# Reading a helical binding site, one mutation at a time

The target is an AGE family epimerase/isomerase from the bacterium Halomonas titanicae; the family is known for enzymes that rearrange sugars. The sequence used here may be a single domain of it.

Target sequence: MNHGTKPHDTDQKPQRWLDSATHHFWLTREGLALFEFHRQARLDSGGFAPLDGDGRIPDDAVADTMLTARMAHSCALAALQGVPGAAALAEHAIRALEGKLHDEQHGGWFGADPATSDDRTKQCYIHHFVALGAATGTHADIPGAAALLEEAIEVIDTRFWSMDEQAFV

The site is mostly helical. Trp17, Trp26, Leu27, Leu77, Leu132 and Ala135 offer greasy surface, His128 and His139 mix aromatic and polar character, and Glu30, Arg70 and Asp157 bring charge. The binder is an 83-residue minibinder whose helices 3 and 4 supply most of the contacts.

Starting design: DELFEELIEAFDRGDPEELIKLLRKILRENPDEFLKILLKALKELARNINDPDDEPDRLVLLIIVFFAMMVYEEEFRGRRRRH

The two are predicted to dock like this:
Amino acid sequence: MNHGTKPHDTDQKPQRWLDSATHHFWLTREGLALFEFHRQARLDSGGFAPLDGDGRIPDDAVADTMLTARMAHSCALAALQGVPGAAALAEHAIRALEGKLHDEQHGGWFGADPATSDDRTKQCYIHHFVALGAATGTHADIPGAAALLEEAIEVIDTRFWSMDEQAFV
Amino acid sequence: DELFEELIEAFDRGDPEELIKLLRKILRENPDEFLKILLKALKELARNINDPDDEPDRLVLLIIVFFAMMVYEEEFRGRRRRH
């Protein structure tokens, strides 16, 4: 079966940002960030954790929701560019956001893995990162991303509609 | 919504410095409007999931949201460093 033309690859309307130096810079930079985090930030237990000054995951590392959401975005973007292994890393991030980083009881997302962190606060900016990662993941056809995006939008719409509403428990 | 249309137009001109400057201005002058713009863009992305003819518009929205989150994170970090 021959797939010579993709549905969105028409020449009817050039993608203006795809031709801009800034867009190419950001795509390249996000791809490089993927390689840097691929070997060093991934937790076998799920999600991603900040690296120490030597580029290693500390023994007591806790999955971080903002970093995990950003990795979902960066890895999904790299997957769209055909980077090997990027889709699997994006899925790894999305699964953690669906699972252990999600507050199934009160909605929304913890700032870090609740099994190893006492902080139950759901912060506005973190939820926007979850929505960003889910949106890019949806575009890249990462399993679970579309449902995650719908939930993130619902939480943002109901809990974080103004700068006066920045956190809940 | 006039600010959302301005963001699209700044993207269409292909000048990312203009887009970033506009996003910074909105965040500093009216942070509630900034959040409304982000939510509107996210809702458009979610609505367009099932419409393959809108793939270029979805990429535009992803890029705008990405720059908005970078600007938001920059301001968040700036506030913490002022202590």

All the structures are computed models, and the binding effects, plausible as they may be, are predictions rather than measurements. The template is the best design so far, and each trial is compared with it. Mutations are always in the binder.

## Helix 3, facing His128 and Ala131

Q: Trial 1 combines F11L/L35M/L42Q. In the template, Phe11 on helix 1 lies against the target's Trp17. On helix 3, Leu35 touches Ser162 and Met163, while Leu42 sits against Ala131 and Ile153. What happens when all three change?

A: Predicted binding is weaker, so the template stays. Leu11 keeps Trp17, and Met35 moves to His128. Gln42 stays against Ala131 and Ile153 and gains a hydrogen bond to the backbone of His128. One likely cost is placing a polar amide against greasy neighbors, though the trial can't separate the three mutations.

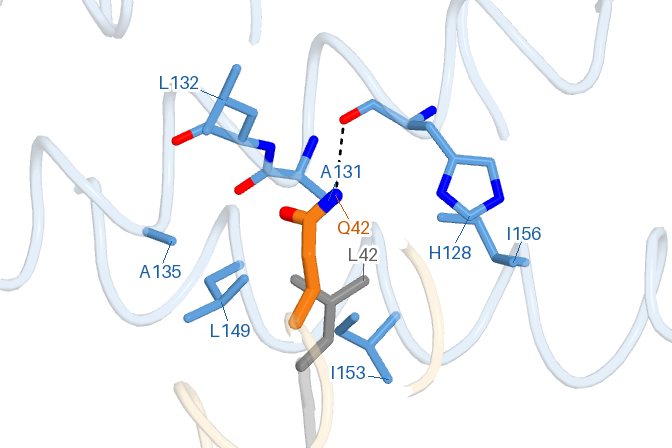
Close-up of L42Q, with the old side chain gray, the new one orange and the target's residues, including His128, Ala131 and Ile153, blue. Throughout, dashed lines are the polar contacts of just the one model drawn; a bond that most other predictions lack is treated as absent in the text.

Q: Trial 2 makes one mutation, L38F. Leu38 is on helix 3 and rests against the target's His128. What does a larger, aromatic side chain do here?

A: It is predicted to stabilize the complex by a large margin, and L38F joins the template. Yet Phe38 has no steady contact with the target. The binder shifts instead: Pro16 reaches Arg29, Leu35 reaches Tyr125, and the backbone of Phe11 hydrogen-bonds to Trp26, while Pro31 and Asp32 lose contacts around Ser162 and Met163. The contacts don't explain the size of the gain.

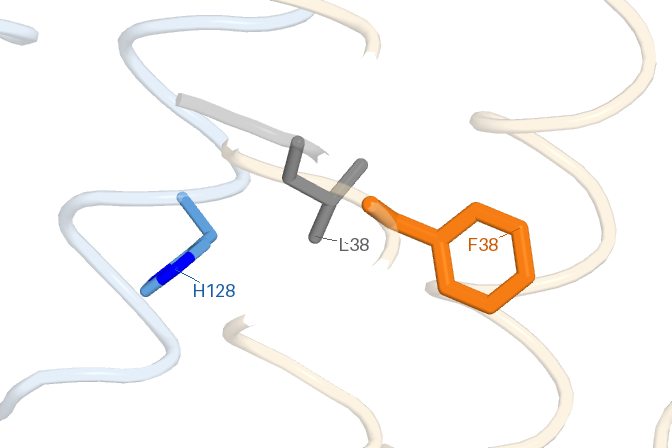
Close-up of L38F beside the target's His128.

## Helix 4, facing His139 and Arg70

Q: Trial 3 combines L45V/L59E/E73K. Leu45 on helix 3 only grazes the target's Ala135. On helix 4, Leu59 lies against Trp17 and His139, and Glu73 touches Met66 and Phe129. Is this set an improvement?

A: Yes, predicted binding is stronger, and all three mutations enter the template. Val45 still grazes Ala135. Glu59 gives up Trp17 but hydrogen-bonds to His139, a polar partner that may suit it better than it suited leucine. Lys73 touches Met66 and Tyr125, although it sits near the like-charged Arg70. Which mutation matters most is unknown.

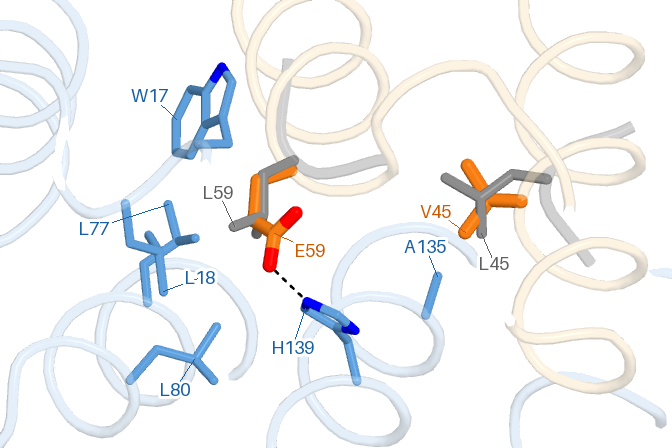
Close-up of L59E and L45V, with Trp17, Leu80, Ala135 and His139 of the target.

Q: Trial 4 tests L19M/K36E/E59F. Leu19 on helix 2 lies against the target's Trp26, Lys36 on helix 3 against Trp161, and Glu59 holds its hydrogen bond to His139. What follows from changing them together?

A: The set is predicted to destabilize the complex severely, and the template is kept. Phe59 gathers Trp17, Leu80 and His139, but Met19 and Glu36 have no steady contact, and the binder shifts. The loss of Glu59's polar link to His139 may contribute, but so may the other two changes.

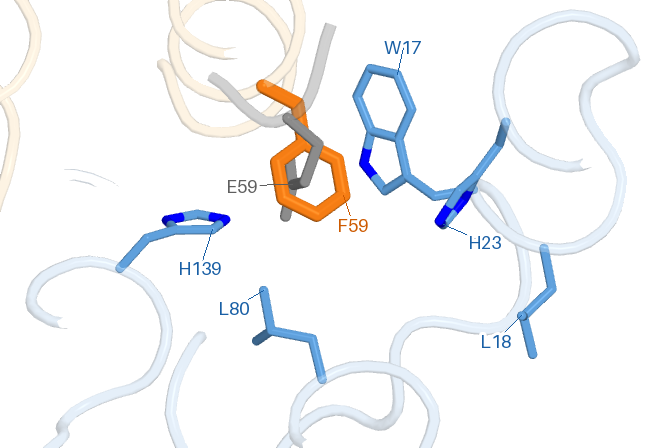
Close-up of E59F, with Trp17, Leu80 and His139 of the target.

## Helix 2 at Trp26, and the helices behind it

Q: Trial 5 is P16Y alone. Pro16, at the start of helix 2, touches the target's Phe25 and Trp26. Can tyrosine use this spot?

A: Predicted binding comes out weaker, and proline remains in the template. Tyr16 contacts Thr22 instead of the two aromatic residues. Trading that greasy surface for a small polar residue is a plausible reason.

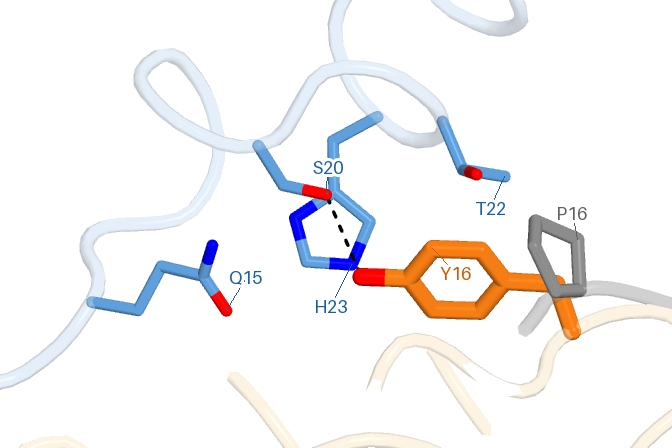
Close-up of P16Y, the old binder laid onto the new pose, with Thr22 and His23 among the target residues drawn.

Q: Trial 6 combines L35T/L42F/F67R. Leu35 touches Tyr125 and His128, and its backbone hydrogen-bonds to His128. Leu42 lies against Ala131 and Leu132, and Phe67 on helix 4 against Trp26. How does the complex respond?

A: Predicted binding is far weaker, and the template is unchanged. The model no longer places the binder reliably, so the new contacts can't be read. A charged arginine replacing a greasy phenylalanine is one possible cause, but the three mutations are not separated.

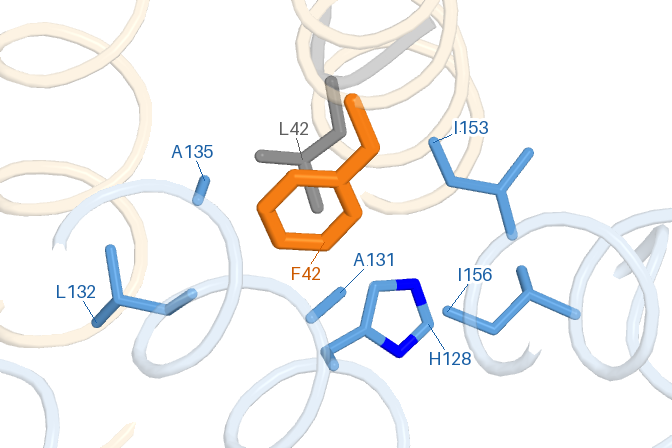
Close-up of L42F, with His128, Ala131 and Leu132 of the target.

Q: Trial 7 returns to position 16 with P16L/E55R/P56R. Pro16 still touches Phe25 and Trp26 of the target, while Glu55 and Pro56, at the start of helix 4, have no steady contact. Does this set help?

A: It is predicted to stabilize the complex, and the three mutations are carried forward. Leu16 keeps Trp26 but not Phe25. Arg55 now lies against His139 and its side chain hydrogen-bonds to that residue's backbone, while Arg56 only grazes Trp17. Phe67 also gains contact with Glu30. The new polar contact from Arg55 is a likely contributor, not a proven one.

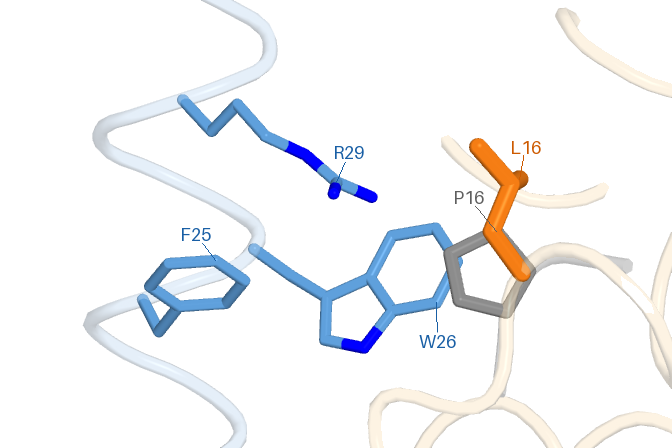
Close-up of P16L, with Phe25, Trp26 and Arg29 of the target.

## The greasy face of helix 4

Q: Trial 8 makes the small change V65I. Val65 lies against the target's Leu132. Does one more carbon matter?

A: Hardly: predicted binding is about the same, and valine stays in the template. Ile65 makes the same contact with Leu132, as expected from two similar greasy side chains.

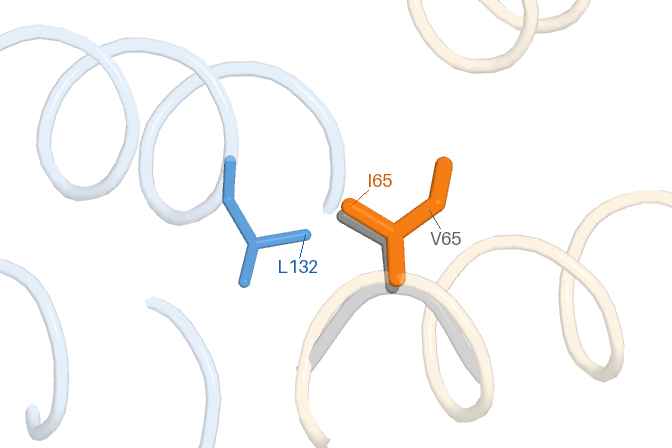
Close-up of V65I beside the target's Leu132.

Q: Trial 9 combines D12S/E33K/D53Y. Asp12 on helix 1 grazes the target's Ser20; Glu33 on helix 3 and Asp53 in a loop have no steady contact. What do changes at this fringe do?

A: Predicted binding is weaker, so none is kept. Ser12 grazes Trp17 and Thr22, and the other two new residues still touch nothing steadily. The binder shifts: Lys36 gains Phe168, Glu59 gains Leu80 and Lys73 gains Tyr125, while Phe66 loses Glu30. These contacts give no clear reason for the result.

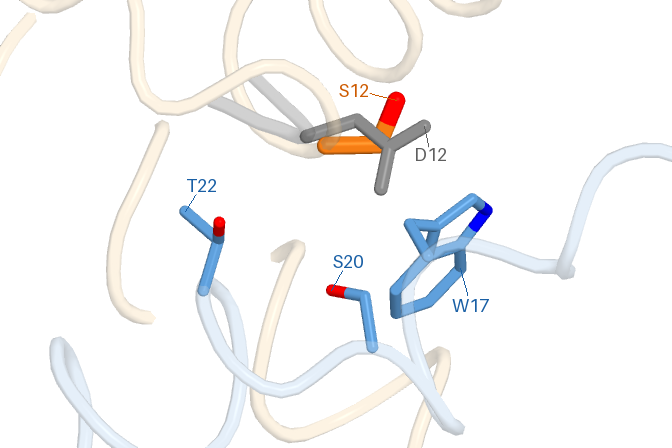
Close-up of D12S, with Trp17, Ser20 and Thr22 of the target.

Q: Trial 10 brings E33A/L62V/I63K. Glu33 has no steady contact. On helix 4, Leu62 lies against the target's Ala135, Thr136 and His139, and Ile63 grazes Leu27 and Leu77. Can this face take a shorter side chain and a charge?

A: Together, the mutations are predicted to destabilize the complex strongly, and the template stands. Val62 loses His139. Lys63 touches Leu27 and Leu77 and hydrogen-bonds to Thr28, but a charge beside two leucines is probably costly. Ala33 still touches nothing, and the shifted binder loses Phe67's contact with Glu30 despite gains elsewhere.

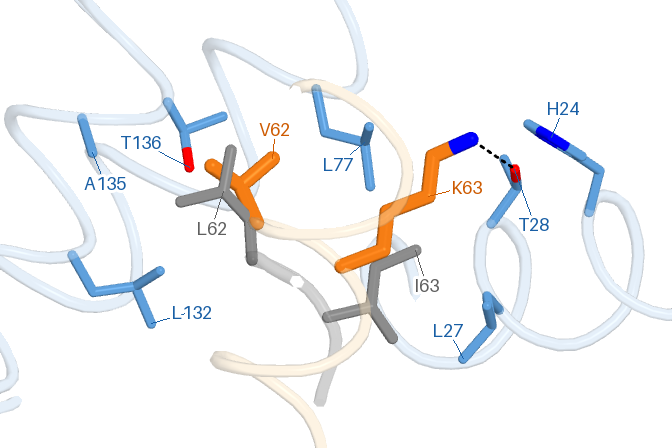
Close-up of L62V and I63K, with Leu27, Thr28, Leu77 and Thr136 among the target residues drawn.

Q: Trial 11 combines G14A/R56K/F66V. Gly14, in a loop, touches nothing steadily and Arg56 grazes Trp17. Phe66 on helix 4 lies against the target's Glu30, Leu34, His73 and Leu132. What if that broad contact shrinks?

A: Predicted binding is much weaker, and the template is retained. The binder has no reliable placement, so new contacts can't be described. Valine is much smaller than phenylalanine and lacks its ring, which may leave this spot poorly filled, but the other mutations could share the blame.

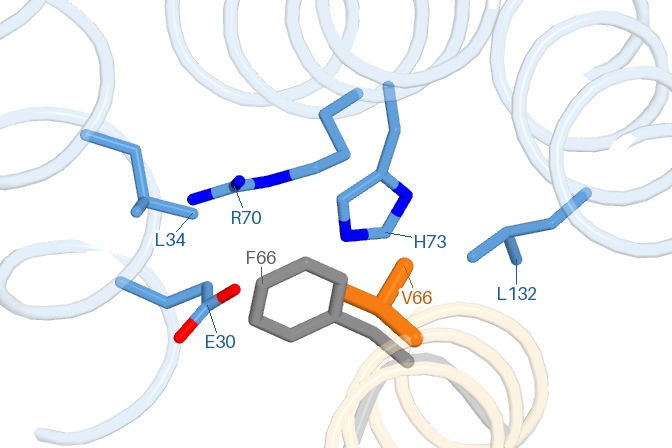
Close-up of F66V, the variant laid onto the earlier design's pose, with Glu30, Leu34, His73 and Leu132 of the target.

## Helix 1 and its neighbors

Q: Trial 12 tests F11Y/L42M/E59A. Phe11 now only grazes the target's His23, Leu42 lies against Ala131 and Leu132, and Glu59 lies against His139. Do these substitutions hold the interface?

A: They do not, by prediction: binding is far weaker, and the template remains. Tyr11 makes fuller contact with His23 and Met42 adds Ala135, but Ala59 only grazes His139. Losing the larger, charged side chain there is a possible cause. The binder also shifts, so the result can't be pinned on one mutation.

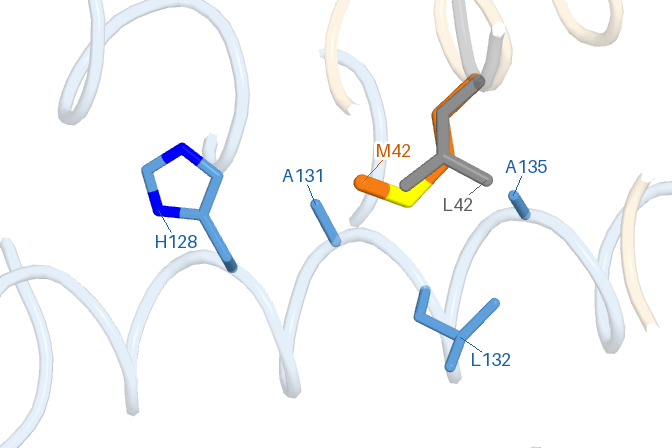
Close-up of L42M, with His128, Ala131, Leu132 and Ala135 of the target.

Q: Trial 13 cuts side chains back with F11A/R56L/M69A. Phe11 grazes His23, Arg56 grazes Trp17, and Met69 on helix 4 lies against the target's His128 and Phe129. How much do these side chains matter?

A: Predicted binding is essentially unchanged, and the template is not replaced. Ala11 grazes Trp17, Leu56 finds Leu18, and Ala69 still touches His128 and Phe129. The binder shifts, giving up Lys43's salt bridge with Asp157 but gaining one between its Asp12 and the target's Arg16. Such exchanges may balance out.

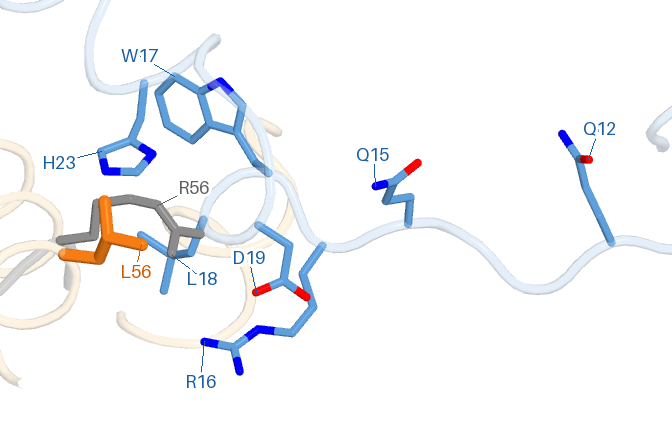
Close-up of R56L, with Arg16, Trp17, Leu18 and His23 among the target residues drawn.

Q: Trial 14 is R13K alone. Arg13 on helix 1 has no steady contact with the target. Does the kind of positive charge matter?

A: Apparently not; the prediction is level with the template, which keeps arginine. Lys13 makes no steady contact either, and the charge is the same.

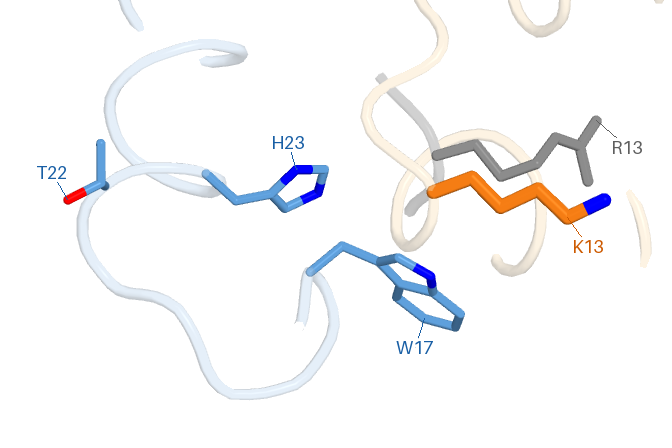
Close-up of R13K, with Trp17, Thr22 and His23 of the target.

Q: Trial 15 combines R13S/L35Q/R77Q. Arg13 has no steady contact, Leu35 lies against the target's His128, and Arg77 near the end of helix 4 grazes Tyr125. Can a polar residue serve at position 35?

A: In this set, predicted binding drops sharply, and the template stays. Gln35 hydrogen-bonds to His128 and to the backbone of Phe160, and touches Ile156 and Met163. Ser13 grazes Gln15, and Gln77 touches nothing steadily. The binder shifts, and Leu42 loses Leu132 while Phe67 loses Glu30. Burying a polar amide may cost more than its new bonds return.

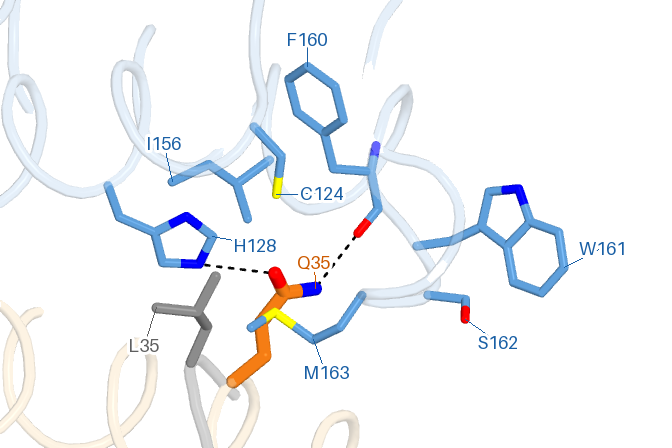
Close-up of L35Q, with His128, Ile156, Phe160 and Met163 among the target residues drawn.

## Aromatic contacts and the outer edge

Q: Trial 16 tries K36W/R56W/F66Y. Lys36 lies against the target's Trp161, Arg56 grazes Trp17, and Phe66 spans Glu30, Leu34, His73 and Leu132. Do more aromatic side chains pay off?

A: There is no real change in predicted binding, so the template holds. Trp36 touches Ile156 and Trp161, and Trp56 touches His23. Tyr66 keeps Leu34, His73 and Leu132 but loses Glu30. Retaining an aromatic ring at 66 may be why this set is tolerated.

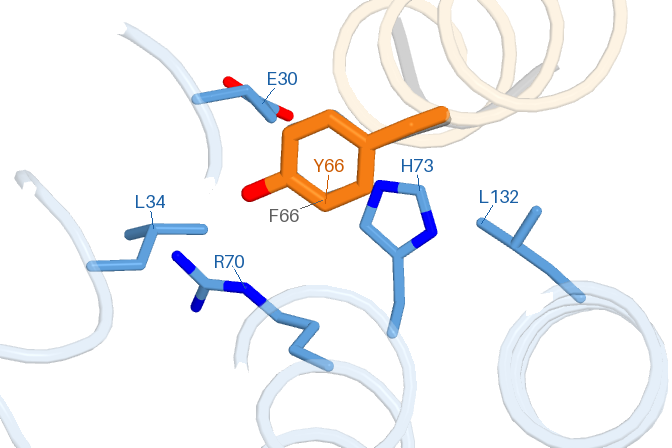
Close-up of F66Y, with Glu30, Leu34, His73 and Leu132 of the target.

Q: Trial 17 combines F11Q/D53E/D57K. Phe11 grazes the target's His23, while Asp53 and Asp57 touch nothing steadily. What do these outer positions contribute?

A: Predicted binding is weaker, and the template is kept. None of the three new side chains has a steady contact. The binder shifts, with Lys73 gaining Tyr125 and Phe66 losing Glu30. Polar Gln11 gives up even a marginal contact, but that seems too little to explain the result with confidence.

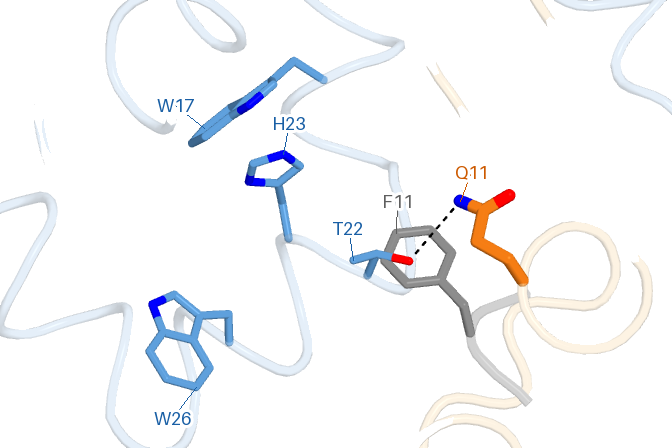
Close-up of F11Q, with Trp17, Thr22, His23 and Trp26 of the target.

The best design overall is therefore the template as trial 7 left it, carrying P16L/L38F/L45V/E55R/P56R/L59E/E73K. Its predicted binding is much stronger than the starting design's.

Final design: DELFEELIEAFDRGDLEELIKLLRKILRENPDEFLKIFLKALKEVARNINDPDDRRDREVLLIIVFFAMMVYKEEFRGRRRRH

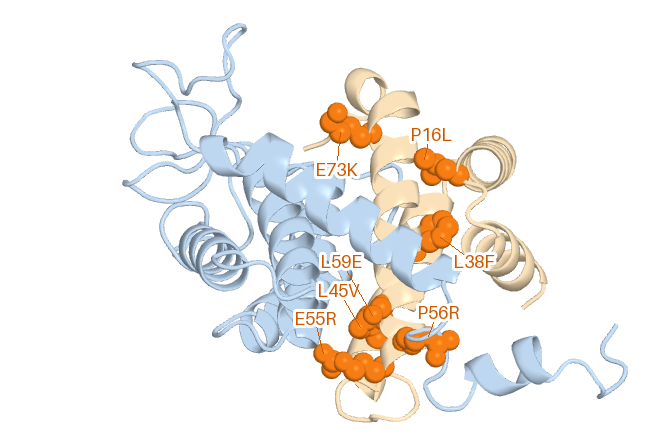
The whole final complex, target pale blue and binder pale orange, with the side chains that differ from the start as orange spheres.

## What this target wants from a binder

The predictions favor greasy side chains on the faces of helices 3 and 4 that meet the target. Leu35 and Leu42 serve near His128, Ala131 and Leu132; every set that replaces either one loses, though always with other mutations alongside. Position 65 accepts valine or isoleucine against Leu132. Position 66 seems to want an aromatic ring, since tyrosine is tolerated and valine appears in a failed set.

Around the target's His139, polar and charged side chains look useful. Glu59 and Arg55 both arrive in improving sets, and sets that turn Glu59 into phenylalanine or alanine fail. Near Trp26, leucine at position 16 belongs to an improving set, while tyrosine alone weakens binding. Phe38 is the clearest single gain, even though its contacts don't show why.

Other positions are more forgiving. Lysine can replace Arg13, and alanine at 11 and 69 is tolerated in one combined set. What to avoid, with the caution that combined trials demand, is a charge at 63 or 67, where the target offers Leu27, Leu77 and Trp26, and a polar residue at 35 or 42. New contacts alone are no guarantee: several variants gain them and are still predicted to bind less well.